The starting design was a 63-residue minibinder, with three helices and a short C-terminal tail, modelled against peptide-methionine (R)-S-oxide reductase.

Target sequence: MTQQKTEEEWRAVLTPEQFRVLRQKGTEMPYSGEYTKTREEGVYRCAGCQTPLYTSGTKFDACGWCSFYDAIPGAVGRHPDPDGHRVEIVCNACGGHLGHVFKGEGFGNPTDERHCVNSISLKFQPGDV

Starting binder: NMDKILREGFRLLMKRMQKALKKNPNASVEELYAIHEREKAKIYKKYGLSEEEQEEFDEYPRP

Computed backbone of the complex, before any changes:
Amino acid sequence: MTQQKTEEEWRAVLTPEQFRVLRQKGTEMPYSGEYTKTREEGVYRCAGCQTPLYTSGTKFDACGWCSFYDAIPGAVGRHPDPDGHRVEIVCNACGGHLGHVFKGEGFGNPTDERHCVNSISLKFQPGDV
Amino acid sequence: NMDKILREGFRLLMKRMQKALKKNPNASVEELYAIHEREKAKIYKKYGLSEEEQEEFDEYPRP
């Protein structure tokens, strides 16, 4: 499936806040995200293109935003920021901005990574996984 | 070094915010944000962060 929407087409189908974050690389306010505290089983899909990105099994509690320690294989791309400090993560299918990934924080998860993700970039599909 | 401070400081901030949420589970987004800013200020003081280092700490954990 090829998703080649123009930015104008994205603006027509996304809410203004979804567009600001997914397409313009914005960041939601801490603690404002729908999924920041969610613990239900299910799959988190890209809010723009519906590609599955994360499962609930890799979600863990971190400060202010929702966090995952691993992604569904092949679903999430990594791009170092121009300033060299942080690494952006995006939906590989549509290029939508998800957030940033951090390594070596010592939270005790299997990858020693934290994918810090804007809830507005995601849509949660509940269900046993 | 600053990398260690960022990681340690963020873990401390996380623990303090989890405690605040347990104390007030119905806190509004505005209340949580205010607490978040106050707890950050305590961490700046704990580590003696310069203005530049404070900005780095603010940016570090964001999505």

Helix 1 laid F10, L13, M14 and M17 around the target's C63, with F10, R11 and M14 also touching its F107. Helix 2 sat against the target's P30 and Y31. Helix 3 and the tail reached R86, F102, E105, R114 and the area around W65. Every structure and outcome here comes from computer prediction, and none was measured in an assay. Changes are always to the binder, and each mutant was built on, and compared with, the best design so far.

The first mutant was P63E. The binder's terminal proline nestled against the target's T27, W65, C116, V117 and N118, and made a backbone hydrogen bond to T27. The change was predicted to be deleterious. The mutant could not be placed reliably, but a flexible, charged side chain is plausibly a poor substitute for a compact ring in that partly nonpolar spot.

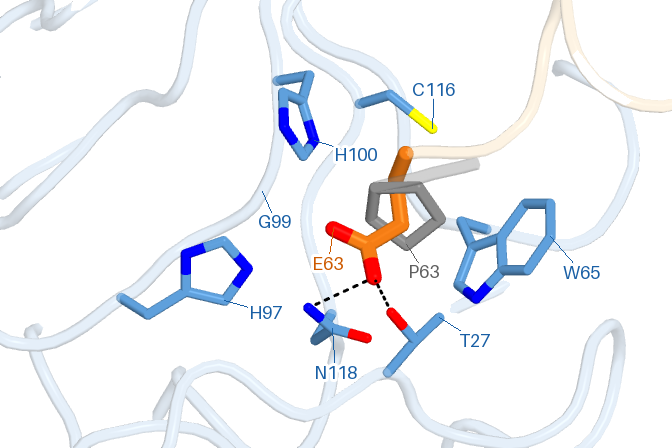
P63E near the target's T27, W65, C116 and N118, with the old side chain gray, the new one orange and target residues blue. Dashes in these pictures mark polar contacts in a single prediction; only those that persist from model to model count as bonds in the text.

P63R replaced the same proline with a long, positive side chain. Predicted affinity was far lower. The binding mode was again uncertain. With both charges faring badly, the likelier problem was loss of the proline's shape and rigidity.

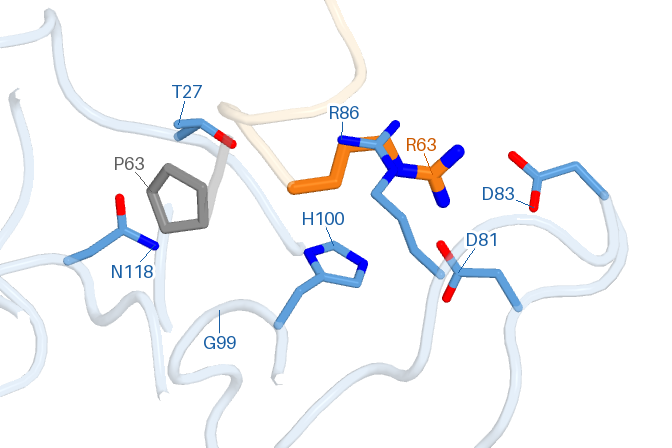
P63R with the target's T27, D81, D83, R86 and H100.

E56R changed a helix 3 glutamate that had no consistent contact with the target. This mutant was a better predicted binder and became the best design so far. R56 only grazed the target's H85, while the binder's H36 gained a hydrogen bond to the target's Y31. Reversing the charge may suit a loop that also carries the target's D83, though so light a contact does not really explain the gain.

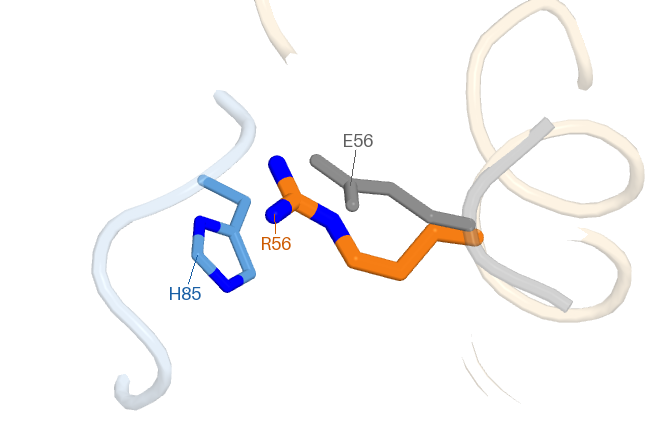
E56R beside the target's H85.

E59P altered a helix 3 residue that held the target's R86 through both a salt bridge and a backbone hydrogen bond. It was predicted to be strongly deleterious. The backbone bond survived, but the salt bridge went, and the binder's R62 lost touch with the target's T27. Proline restricts the backbone and cannot donate a helical hydrogen bond, so it may have disturbed the approach to the tail.

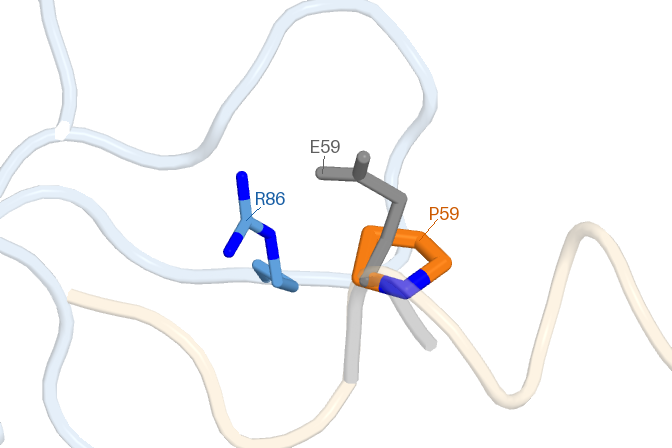
E59P beside the target's R86.

In helix 1, R11E replaced an arginine that lay against the target's F107 and hydrogen-bonded to the backbone of its E105. Predicted affinity fell. E11 made no lasting contact, probably because glutamate is shorter, cannot donate that hydrogen bond and brings negative charge toward E105.

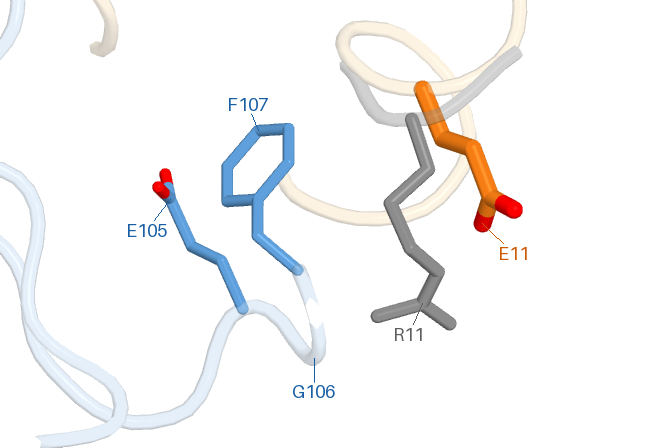
R11E with the target's E105, G106 and F107.

Y60H changed a helix 3 tyrosine that rested on the target's F102 and hydrogen-bonded to its E105. The result was a poorer predicted binder. Histidine kept the F102 contact but lost the hydrogen bond, which suggests that the reach of the tyrosine hydroxyl mattered.

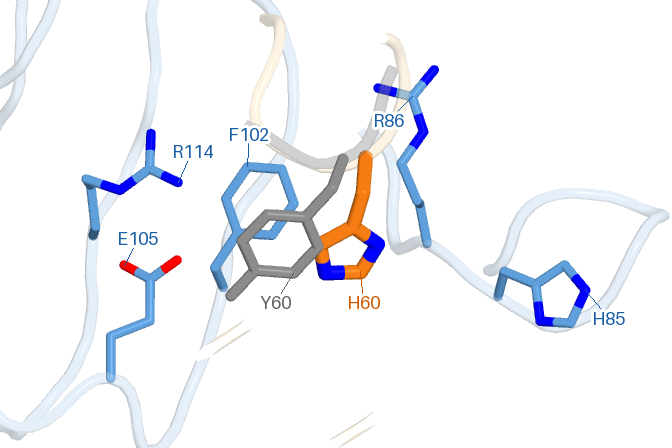
Y60H with the target's F102, E105 and R114.

P63F put an aromatic ring in place of the terminal proline that sat among the target's T27, W65 and C116. Predicted affinity dropped sharply, and the model gave no trustworthy arrangement of the complex. Being nonpolar was apparently not enough here, and phenylalanine may simply be too large.

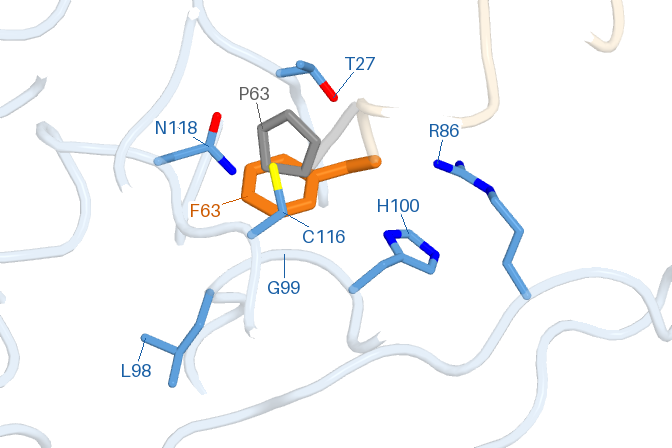
P63F, with the mutant laid onto the earlier design's pose, near the target's T27, H100, C116 and N118.

P63D exchanged that proline, with its fit against the target's W65 and neighbours, for a short acidic residue. This was predicted to be highly deleterious. No dependable pose emerged. Since aspartate is small, bulk alone could not account for the pattern, which pointed again to the proline ring itself.

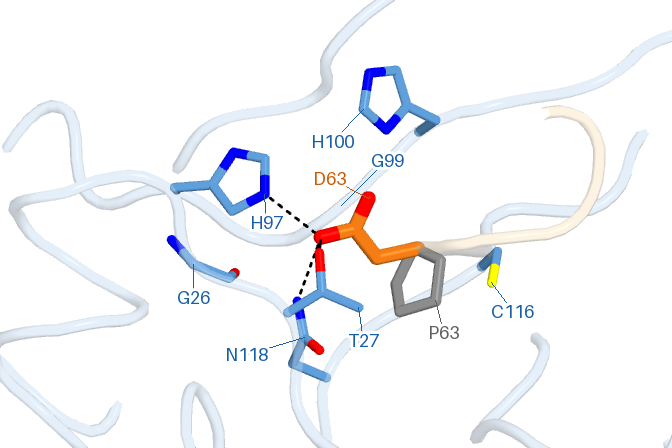
P63D with the target's T27, H100, C116 and N118.

The next mutant combined E55K and R62M. E55, in helix 3, had no steady partner, while R62, in the tail, touched the target's T27 and W65 and made a backbone hydrogen bond to its R86. Together the changes were predicted to be neutral and were not kept. K55 found no partner either, and M62 lost T27 but retained W65 and the backbone bond. A long uncharged side chain can probably do much of arginine's job here, unless the two changes offset each other.

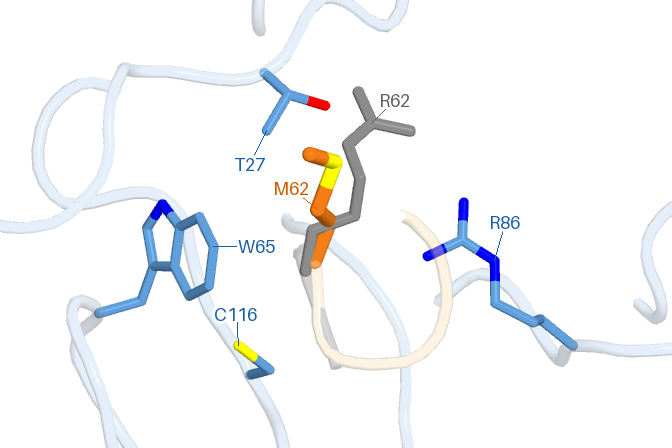
R62M with the target's T27, W65 and R86.

L21Q changed a helix 1 leucine that only brushed the target's K37. Predicted affinity was higher, and this became the best design so far, carrying E56R and L21Q. Q21 hydrogen-bonded to K37. The likely benefit was that its amide oxygen gave the lysine a polar partner, which leucine could not do.

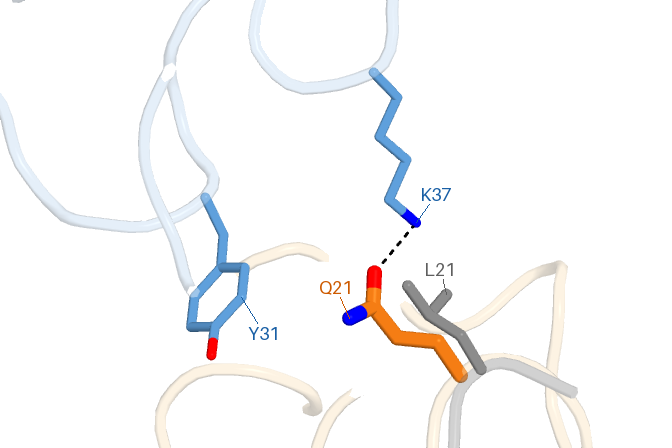
L21Q with the target's Y31 and K37.

Y33K and E59K were tried together. Y33, in helix 2, leaned on the target's P30, and E59 lay along the target's R86 with its salt bridge and backbone bond. The pair made a poorer predicted binder. K33 touched M29 instead of P30, and K59 kept only the backbone bond. Losing the ring contact with P30 or putting a positive charge beside R86 could each have contributed, and this mutant cannot separate them.

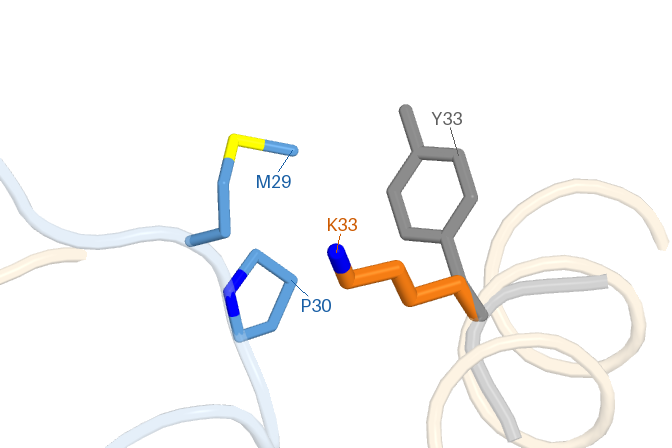
Y33K with the target's M29 and P30.

E59Y, on its own, replaced the glutamate paired with the target's R86 by a tyrosine. Predicted affinity was essentially unchanged, so E59 stayed. Y59 lay against R86, hydrogen-bonded to it and preserved the backbone bond. The salt bridge therefore seemed dispensable if the side chain engaged the arginine another way, which neither proline nor lysine had done.

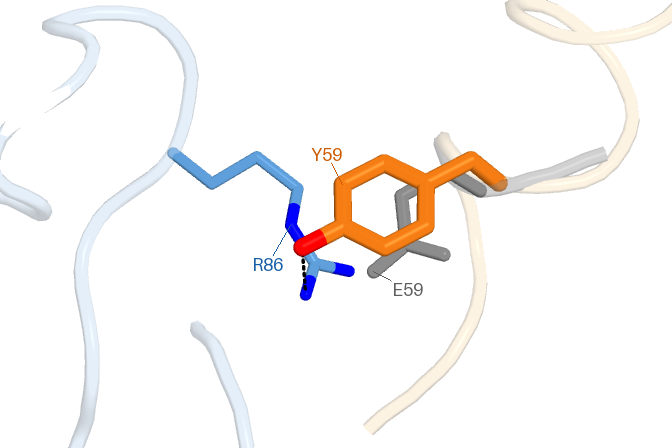
E59Y beside the target's R86.

Another mutant paired L32K with P61Q. L32, in helix 2, touched the target's Y31, and P61, at the end of helix 3, made a backbone hydrogen bond to its R114. The combination was predicted to be deleterious. K32 still met Y31, while Q61 only skimmed W65, R114 and C116, and the backbone bond to R114 passed to the binder's Y60. The binder's R56 gained a hydrogen bond to H85, but its M17 lost contact with Y31, and its E59 lost the salt bridge and sat near the target's like-charged D83. With shifts in both regions, neither change can be singled out.

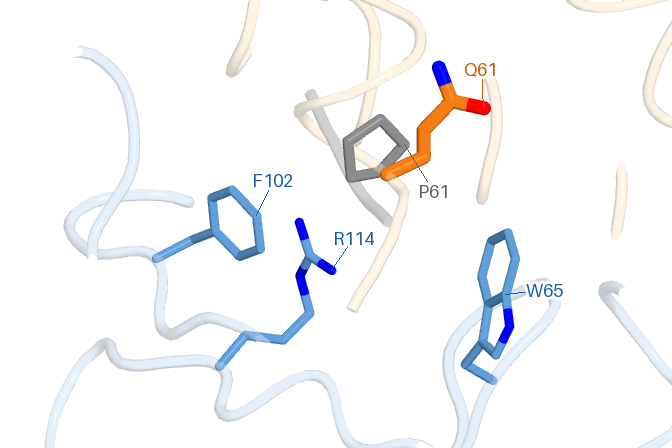
P61Q with the target's W65, F102 and R114.

F10R changed the helix 1 phenylalanine that sat among the target's C63, E105, F107 and R114. This was a much poorer predicted binder. R10 held no steady contact, and the binder's R7, R11 and L13 lost their packing against E105, F107 and C63, respectively. The ring probably anchored this stretch of helix, and arginine would bring its charge into a largely nonpolar patch beside R114.

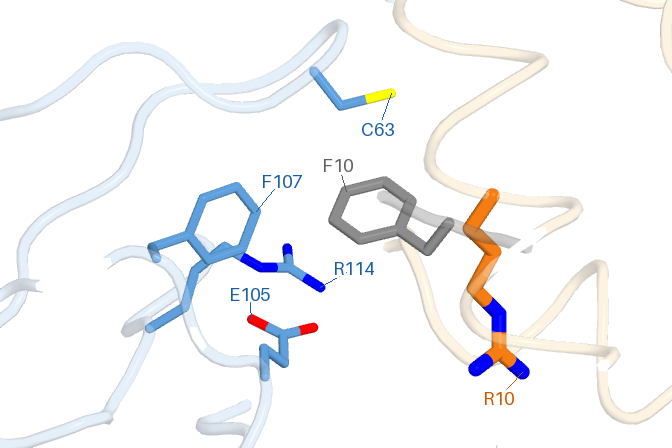
F10R with the target's C63, E105, F107 and R114.

H36W came together with P63Q. H36, in helix 2, touched and hydrogen-bonded to the target's Y31, and P63 occupied its site by T27, W65 and C116. Predicted affinity was much lower. The complex was too uncertain to read contacts from. Given the other substitutions at 63, losing the proline could be enough to explain this, so little can be concluded about tryptophan at 36.

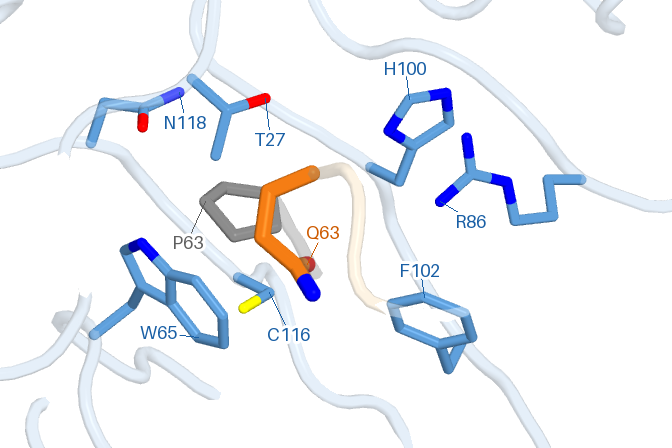
P63Q with the target's T27, W65, C116 and N118.

R7L replaced a helix 1 arginine that touched the target's G104 and E105 and hydrogen-bonded to the G104 backbone. The change was predicted to be neutral and was not carried forward. L7 still touched E105, and the binder's R11 gained a hydrogen bond to the backbone of the target's G106, perhaps making up for the one lost.

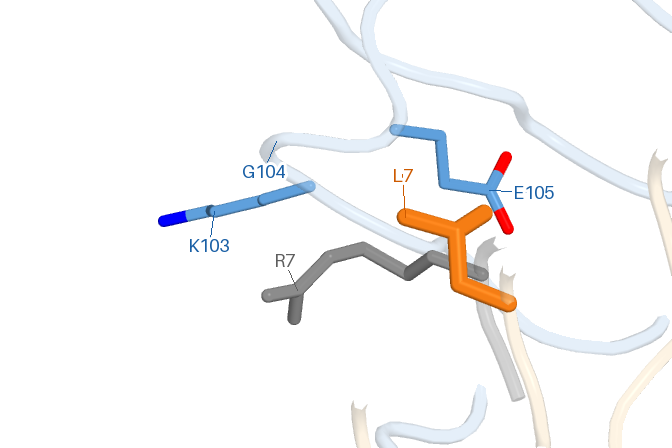
R7L with the target's K103, G104 and E105.

Q21E was combined with P61V. Q21 had hydrogen-bonded to the target's K37, and the P61 backbone to its R114. The pair was predicted to be beneficial, and both changes were kept. E21 formed a salt bridge with K37 and also lay against and hydrogen-bonded to Y31. V61 made only glancing contact with W65, R114 and C116, with the binder's Y60 taking over the backbone bond to R114. The binder's H36 lost its hydrogen bond to Y31 but gained contact with W65. Its E59 lost the salt bridge and moved near D83, and its R62 lost the backbone bond to R86. The richer contacts of E21 are an appealing explanation, but neither change was tested alone.

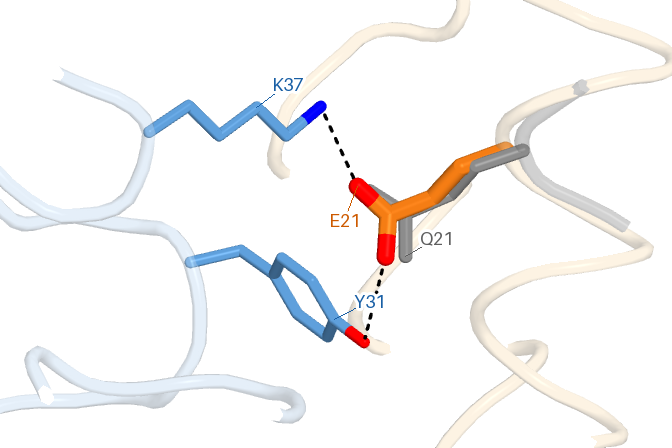
Q21E with the target's Y31 and K37.

That mutant was the best design overall. It differed from the start by L21E, E56R and P61V, and it was a far better predicted binder, with a confidently modelled interface.

Final binder: NMDKILREGFRLLMKRMQKAEKKNPNASVEELYAIHEREKAKIYKKYGLSEEEQERFDEYVRP

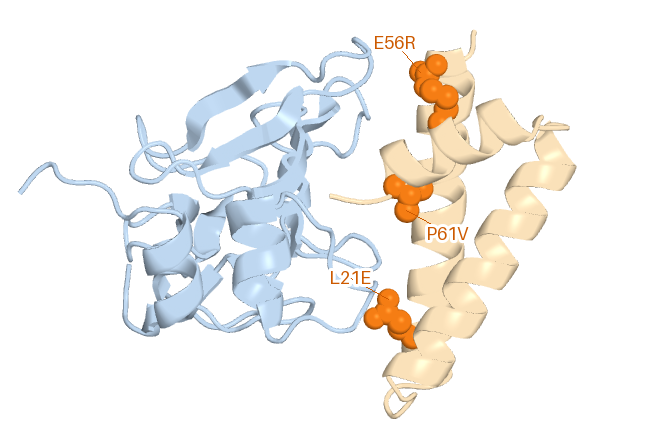
The final complex, with the target pale blue, the binder pale orange and the side chains that differ from the start as orange spheres.

For this target, the predictions favor two anchors: F10 on the C63 and F107 patch, and P63 against T27, W65, C116, V117 and N118. Arginine at 10 was very costly, and every mutant lacking P63 fared worse. L13, M14 and M17 add nonpolar contact around the target's C63, and helix 2 covers its P30 and Y31, although none of those binder positions was tested alone.

Around these anchors, the predictions favor arginine over glutamate at 11, to reach the target's F107 and the E105 backbone, and tyrosine over histidine at 60, to span F102 and E105. Position 21 suits a hydrogen-bond acceptor facing the target's K37, either glutamine or, alongside V61, glutamate. Arginine is preferred to glutamate at 56. Position 59 accepts glutamate or tyrosine lying along the target's R86, while proline there is best avoided and lysine is suspect. Positions 7, 55 and 62 look more forgiving, on the strength of one substitution each.